The nanobody covered a largely helical surface of a carrier domain-containing protein from Actinomycetes, where exposed hydrophobic side chains lay alongside acidic residues and a stretch of backbone open to hydrogen bonding. All three of the binder's variable loops, CDR1 to CDR3, reached this surface. The structures and binding effects described here were all computed, and none was measured.

Target sequence: MKPDWNTVEIELLDNVFYAFDAEKVRASDDLPRDGMLDSLSIVAILESLIEATGQEEEAFDDAQATDFRNLGAIRELYERI

Starting nanobody: QVQLQESGGGLVQAGGSLRLSCAASGRTFDILNNGWFRQAPGKEREFVAAITIVRDRTKYVDSVKGRFTISRDNSKNTVYLEMNSLKPEDTAVYYCGANPSLSGRYMGVGDIDYWGQGTQVTVSS

A model of the two together, with the target as the first chain:
Amino acid sequence: MKPDWNTVEIELLDNVFYAFDAEKVRASDDLPRDGMLDSLSIVAILESLIEATGQEEEAFDDAQATDFRNLGAIRELYERI
Amino acid sequence: QVQLQESGGGLVQAGGSLRLSCAASGRTFDILNNGWFRQAPGKEREFVAAITIVRDRTKYVDSVKGRFTISRDNSKNTVYLEMNSLKPEDTAVYYCGANPSLSGRYMGVGDIDYWGQGTQVTVSS
Repeated sequence: MKPDWNTVEIELLDNVFYAFDAEKVRASDDLPRDGMLDSLSIVAILESLIEATGQEEEAFDDAQATDFRNLGAIRELYERI
Repeated sequence: QVQLQESGGGLVQAGGSLRLSCAASGRTFDILNNGWFRQAPGKEREFVAAITIVRDRTKYVDSVKGRFTISRDNSKNTVYLEMNSLKPEDTAVYYCGANPSLSGRYMGVGDIDYWGQGTQVTVSS
């Protein structure tokens, strides 16, 4: 089974969102609007989720930009894979 | 909102080359798939090439494979189409298009959320 979300969240905060206060990242409902996420961040998040799940990248074929808007959306993406 | 602006079109002799650019501005987070399309007079707009944000995967219509190259510069929010060995049948208005999907399978004309205004490419014999 894949790691629980708490483990994945910590890795994202440490490796993707390291430039930002973790509590501000958690509190944001729109990370791009708040200046904490861009398209390069999405690539890094996807690579972390692929590594964590052991899935092939085709598992993310239905993912869209809105799946990365905030940590809650990323969690939902992670949990449906 | 996202705005797309094409540039680099023009008149070129057969066998020549052009490089098209598509600059994106506004909320560029919403455009993860980018593509080039073209429409010749009296014909439907057709897919030419696409590139995804993830791993820069590319897809081409068969008639341009080996001659056209799509690429992306994320630091400039710009997508390019390098067109080599141009033929008169490449004459068309070229449009860039984009959508928020991560998968290149969603790059049909009906899948595009944002279009540029188009740039004319004319290849003379």

Residues are numbered sequentially along each chain, without an antibody numbering scheme. Each mutant carried one change to the binder and was compared with its parent, the best design up to that point.

## Mutant 1: Y106H

Y106 in CDR3 formed a hydrogen bond with target D62. Histidine likely made the binder neither tighter nor looser than the parent, which was retained. H106 had no lasting contact with the target, suggesting that the hydrogen bond contributed little.

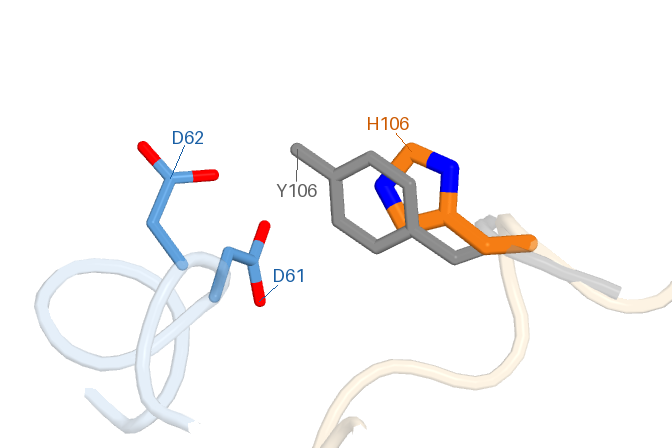
Y106H near target D61 and D62, with the old side chain in gray, the new one in orange and target residues in blue. Dashes in these pictures mark polar contacts in a single prediction; the discussion ignores those that don't recur across predictions.

## Mutant 2: Y106S

The same tyrosine, bonded to target D62, was shortened to serine. Given this change, the binder was expected to bind no differently, and the parent stayed. S106 found no steady partner, so the aromatic ring also seemed dispensable.

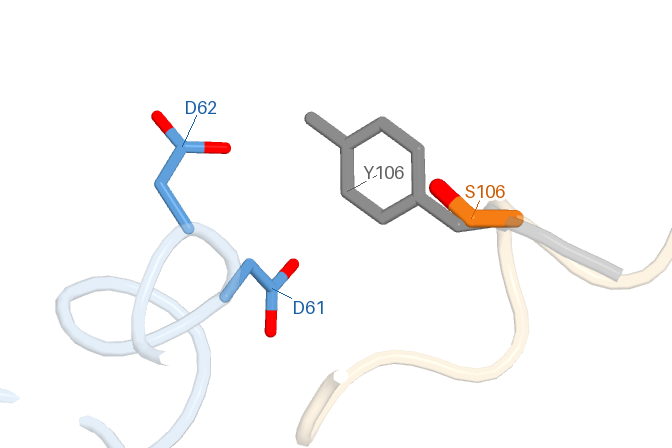
Y106S beside target D61 and D62.

## Mutant 3: S101N

S101 in CDR3 only grazed target D61, A63 and Q64. According to the structural model, asparagine increased binding, and this mutant became the parent.

N101 formed a hydrogen bond with target Q64, probably because its amide reached farther than the serine hydroxyl. That gain apparently outweighed losses in CDR1, where F29 no longer rested against target A65 and F68, nor binder L32 against target I42.

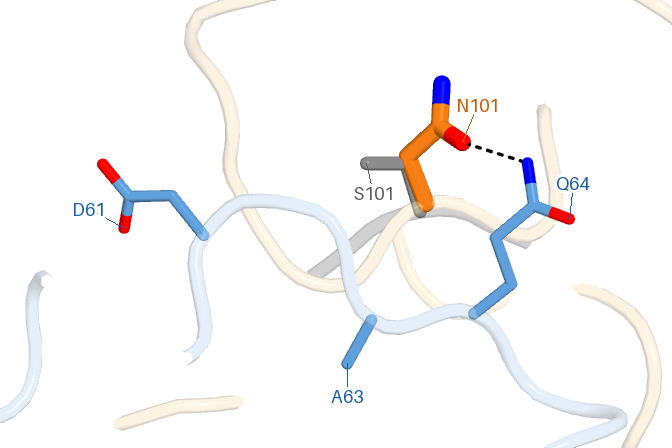
S101N with target D61, A63 and Q64.

## Mutant 4: L102R

L102 in CDR3 lay against target L46 and A63 and shared a backbone hydrogen bond with the latter. Scoring the change to arginine suggested far poorer binding, and it was discarded. The mutant could not be placed reliably on the target. A long, charged side chain probably did not suit the leucine's hydrophobic seat.

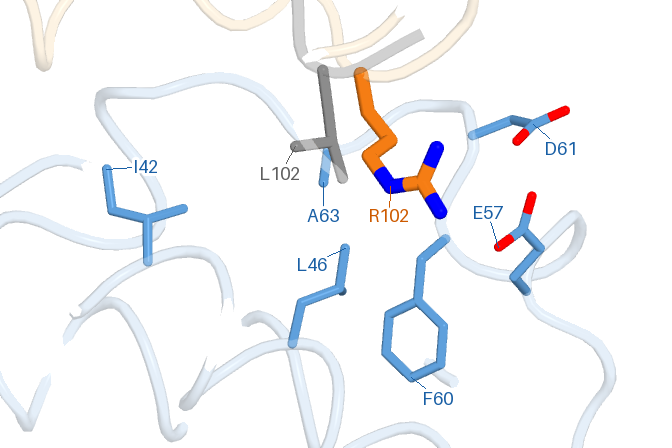
L102R among target I42, L46, E57, F60, D61 and A63.

## Mutant 5: P100D

P100 in CDR3 leaned on target Q64, and its backbone bonded to that of target A65. Carrying aspartate, the binder was predicted to attach far less firmly, so proline stayed. No dependable bound arrangement emerged. Losing the rigid ring may have loosened the loop, and the acidic surface may have repelled the new charge.

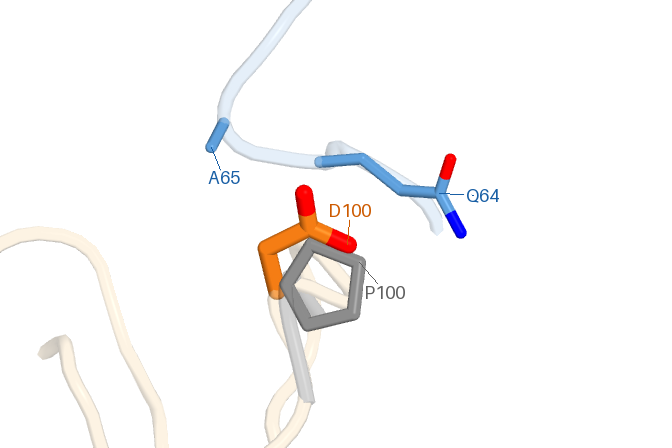
P100D laid onto the parent's pose, with target Q64 and A65.

## Mutant 6: D30W

The binder's D30, in CDR1, just brushed target A65. With tryptophan there, the predicted affinity trailed that of the parent, and the change was dropped.

W30 nevertheless packed against target A65 and T66, while binder F29 gained contact with target A65 and binder I53 with target V43. These added contacts did not explain the decline.

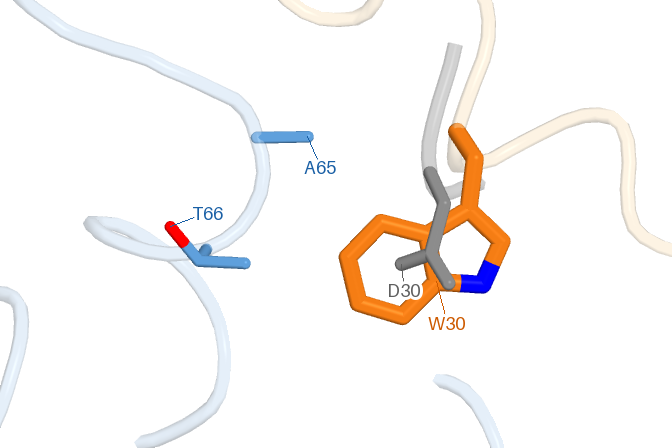
D30W next to target A65 and T66.

## Mutant 7: F29T

F29 in CDR1 sat against target P32, L37, D38 and I42. Threonine likely made the binder tighter than its parent, and this predicted gain was carried forward with S101N.

T29 touched the same residues. Elsewhere, binder L32 settled against target I42 and Q64, and binder I53 against target V43. The smaller side chain may have let its neighbours approach the target more closely.

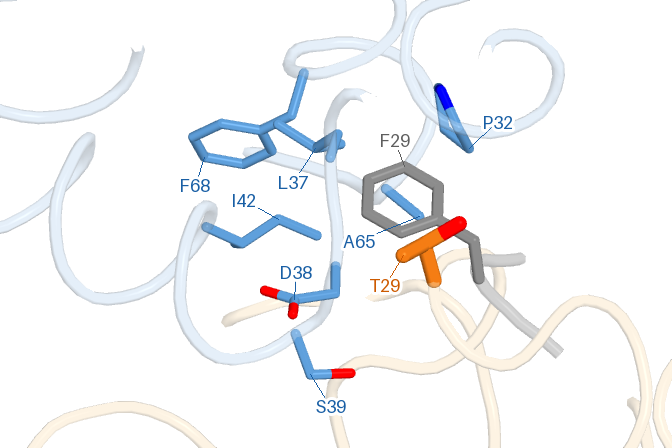
F29T amid target P32, L37, D38, S39, I42, A65 and F68.

## Mutant 8: Y106R

In the new parent, Y106 made only glancing contact with target D61. Given arginine, the binder was expected to bind about as well, and tyrosine was kept. R106 formed no steady contact, so a nearby opposite charge was apparently not enough to secure a salt bridge.

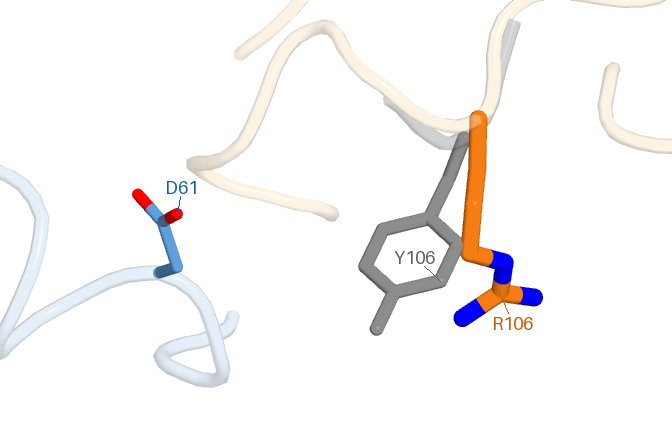
Y106R near target D61.

## Mutant 9: P100D

Aspartate was tried again, now in the parent bearing T29, where P100 still made its backbone hydrogen bond with target A65. In the model, the change decreased binding and was set aside. This time D100 could be seen keeping the bond, which pointed to a side-chain cost, perhaps lost rigidity.

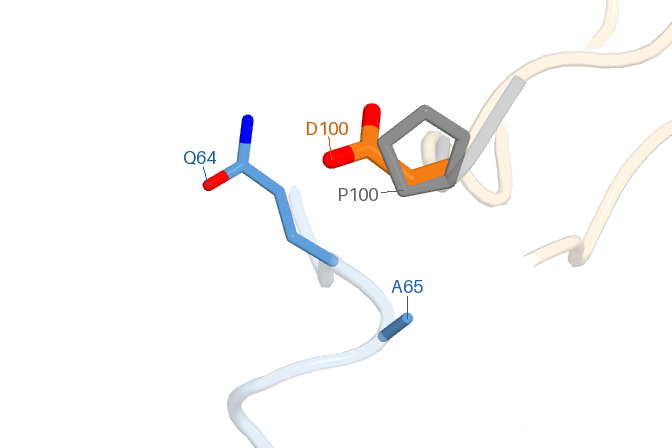
P100D with target Q64 and A65.

## Mutant 10: R57Y

The binder's R57, in CDR2, lay against target E57 and formed a salt bridge with it. Scoring tyrosine here suggested essentially unchanged binding, and the parent stood.

Y57 had no persistent contact, and binder R55 also lost its salt bridges to target E47 and E57. These charge pairs may have added little, as is common when water competes for them.

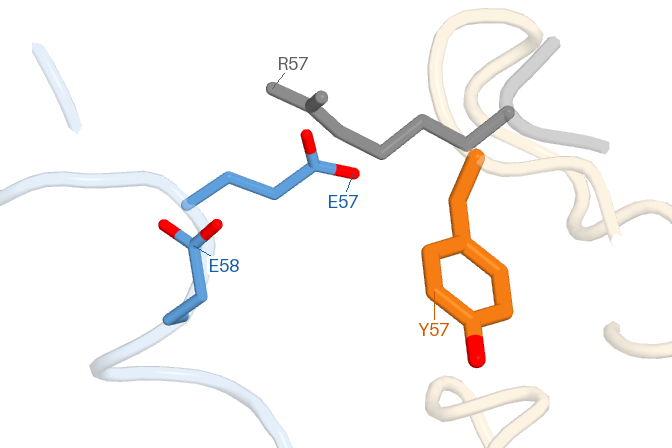
R57Y beside target E57 and E58.

## Mutant 11: R57S

The arginine paired with target E57 was next replaced by serine. The binder was predicted to attach about as firmly as before, and the change was not adopted. S57 lost the contact, while binder V54 came to touch target E57. Again the salt bridge appeared expendable.

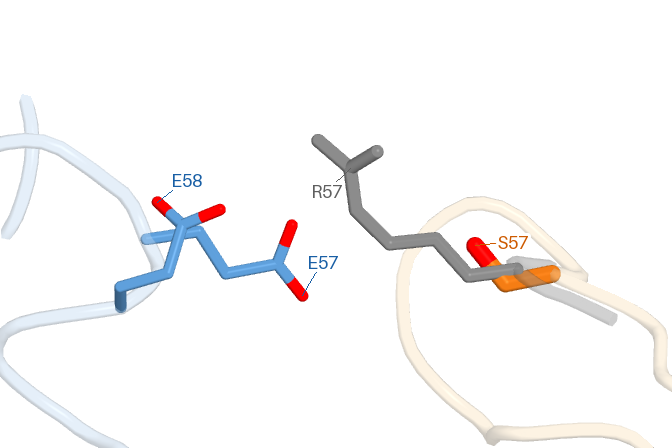
R57S beside target E57 and E58.

## Mutant 12: S103T

S103 in CDR3 rested against target D61. The computed affinity with threonine fell short of the parent's, so serine remained. T103 still touched target D61, but binder L32 lost contact with target Q64. The extra methyl group may have shifted the fit of neighbouring loops.

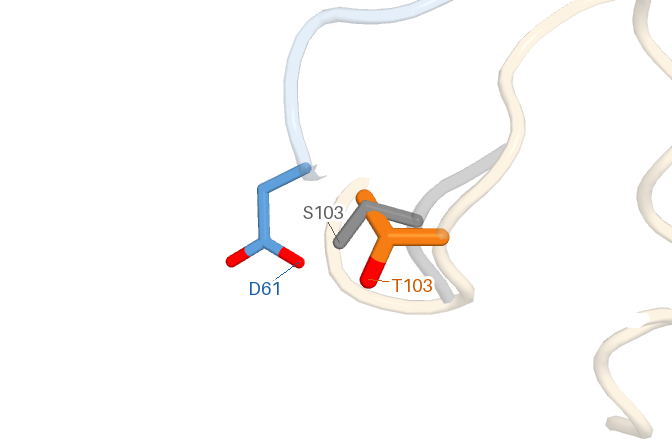
S103T with target D61.

## Mutant 13: L32E

L32 in CDR1 nestled against target I42, Q64 and A65. Glutamate was predicted to make a much looser binder and was rejected. The model gave no trustworthy placement from which to read contacts. A likely cause was the negative charge, put into a partly hydrophobic spot on an already acidic target.

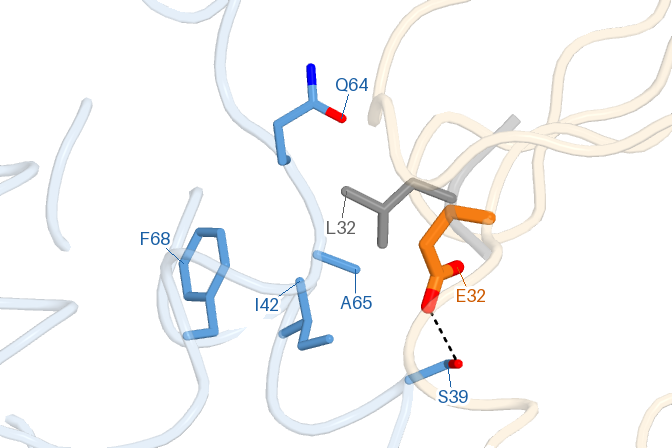
L32E among target S39, I42, Q64, A65 and F68.

## Mutant 14: R27G

R27 in CDR1 formed a salt bridge with the target's D30 and lay against target P32, though close to the positive charge of target R69. Given glycine, the binder was expected to bind worse, and arginine was kept.

G27 made no stable contact. The arginine's pairing and packing probably outweighed any repulsion, and glycine may also have made the loop more flexible.

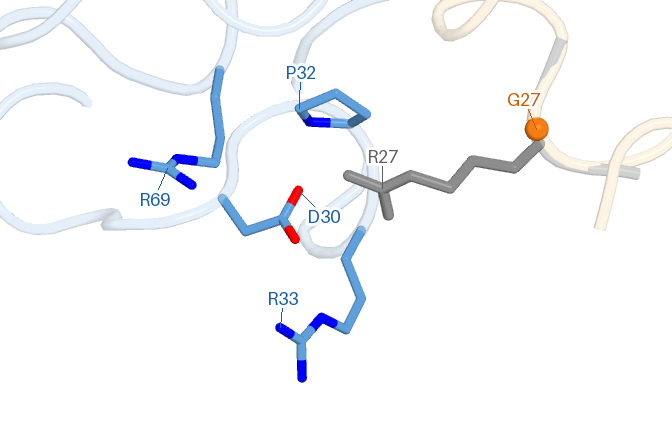
R27G with target D30, P32, R33 and R69.

## Mutant 15: D30I

The binder's D30, still only skimming target A65, became isoleucine. According to the model, this greatly decreased binding, and the parent was retained.

I30 pressed against target P32, D38, S39, I42 and A65. Meanwhile binder T29 lost target P32 and D38, and binder R27 lost its salt bridge. Like tryptophan, this hydrophobic residue seemed drawn into the interface, here displacing its neighbours.

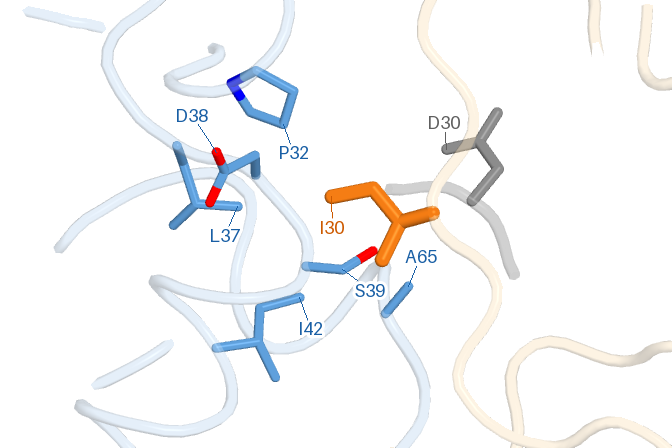
D30I amid target P32, L37, D38, S39, I42 and A65.

## Mutant 16: V54L

V54 in CDR2 touched target L46. Scoring leucine here suggested better binding, and the change joined S101N and F29T in the parent.

L54 kept that contact and also reached target E47, I50 and E57. The longer side chain probably buried more of this helical surface while remaining hydrophobic.

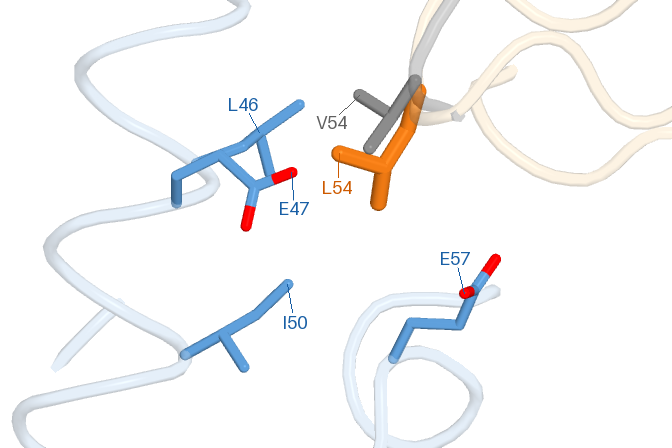
V54L with target L46, E47, I50 and E57.

## Mutant 17: P100N

P100, still bonded through its backbone to target A65, was changed to asparagine. The binder was predicted to attach less firmly, and proline stayed. N100 preserved the hydrogen bond. Because a neutral replacement also fell behind, lost rigidity fitted the results here better than charge repulsion alone.

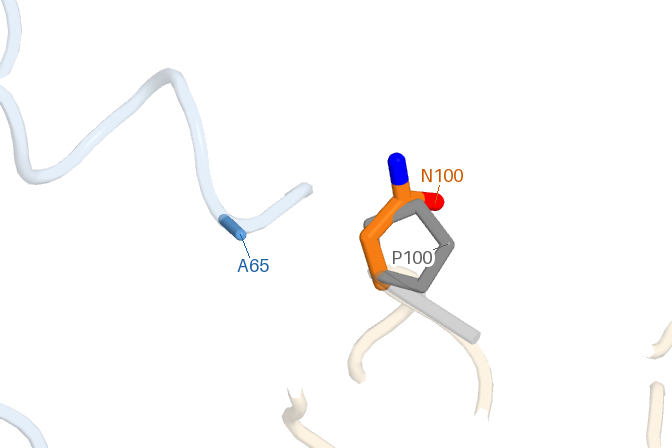
P100N next to target A65.

## Mutant 18: Y106W

Y106 lay at the edge of contact with target D61 and D62. The modelled affinity with tryptophan roughly equalled that of the parent, which was kept. W106 only grazed target D61, consistent with a peripheral position where size mattered little.

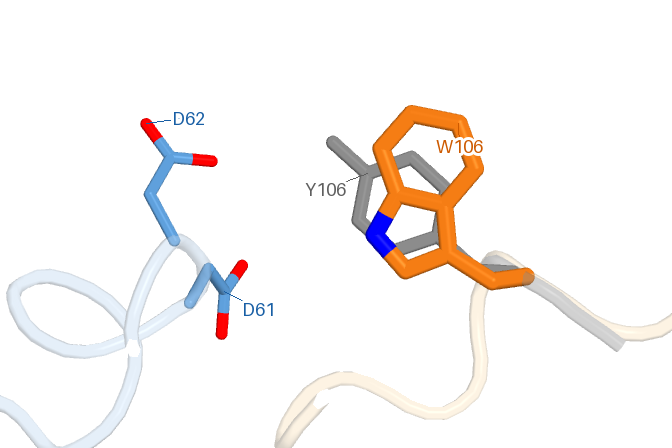
Y106W near target D61 and D62.

## Mutant 19: D30E

The binder's D30, in faint contact with target A65, was lengthened to glutamate. The prediction was for neither a tighter nor a looser binder, and the parent stood. E30 touched target A65 just as lightly. Its charge probably kept it facing water, unlike the hydrophobic replacements.

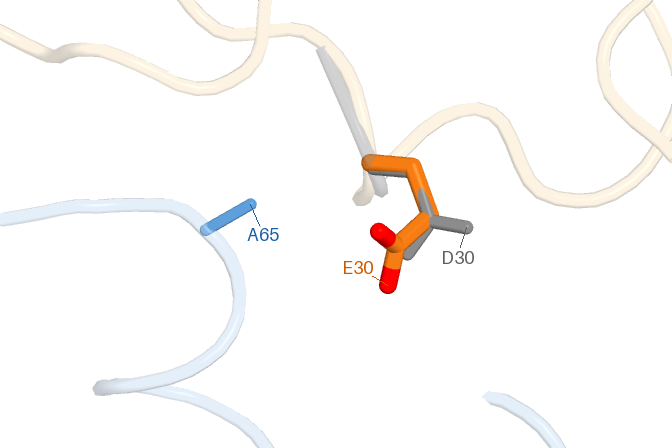
D30E beside target A65.

## The final design and the target's preferences

The best design combined S101N, F29T and V54L, and was predicted to bind far better than the starting nanobody, with a confidently modelled interface.

Final nanobody: QVQLQESGGGLVQAGGSLRLSCAASGRTTDILNNGWFRQAPGKEREFVAAITILRDRTKYVDSVKGRFTISRDNSKNTVYLEMNSLKPEDTAVYYCGANPNLSGRYMGVGDIDYWGQGTQVTVSS

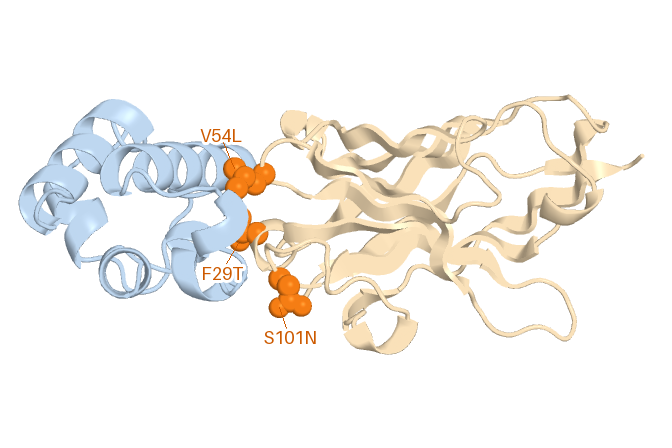
The final complex, with the target in pale blue, the binder in pale orange and side chains that differ from the start as orange spheres.

The predictions favored a hydrophobic core of binder leucines: L32 against target I42, Q64 and A65, L54 against target L46 and I50, and L102 against target L46, F60 and A63. In CDR3, P100 and L102 bonded to the backbone of target A65 and A63. That loop did best with rigid proline at 100, asparagine at 101 to reach target Q64, and small serine at 103. In CDR1, compact threonine was preferred to phenylalanine at 29, and arginine, paired with target D30, to glycine at 27.

Binder positions 57 and 106 tolerated every replacement tried but offered no gain. The predictions argued against putting charge at binder positions 32 or 102, replacing P100, or exchanging the acidic residue at binder position 30 for a hydrophobic one, even when that added contacts.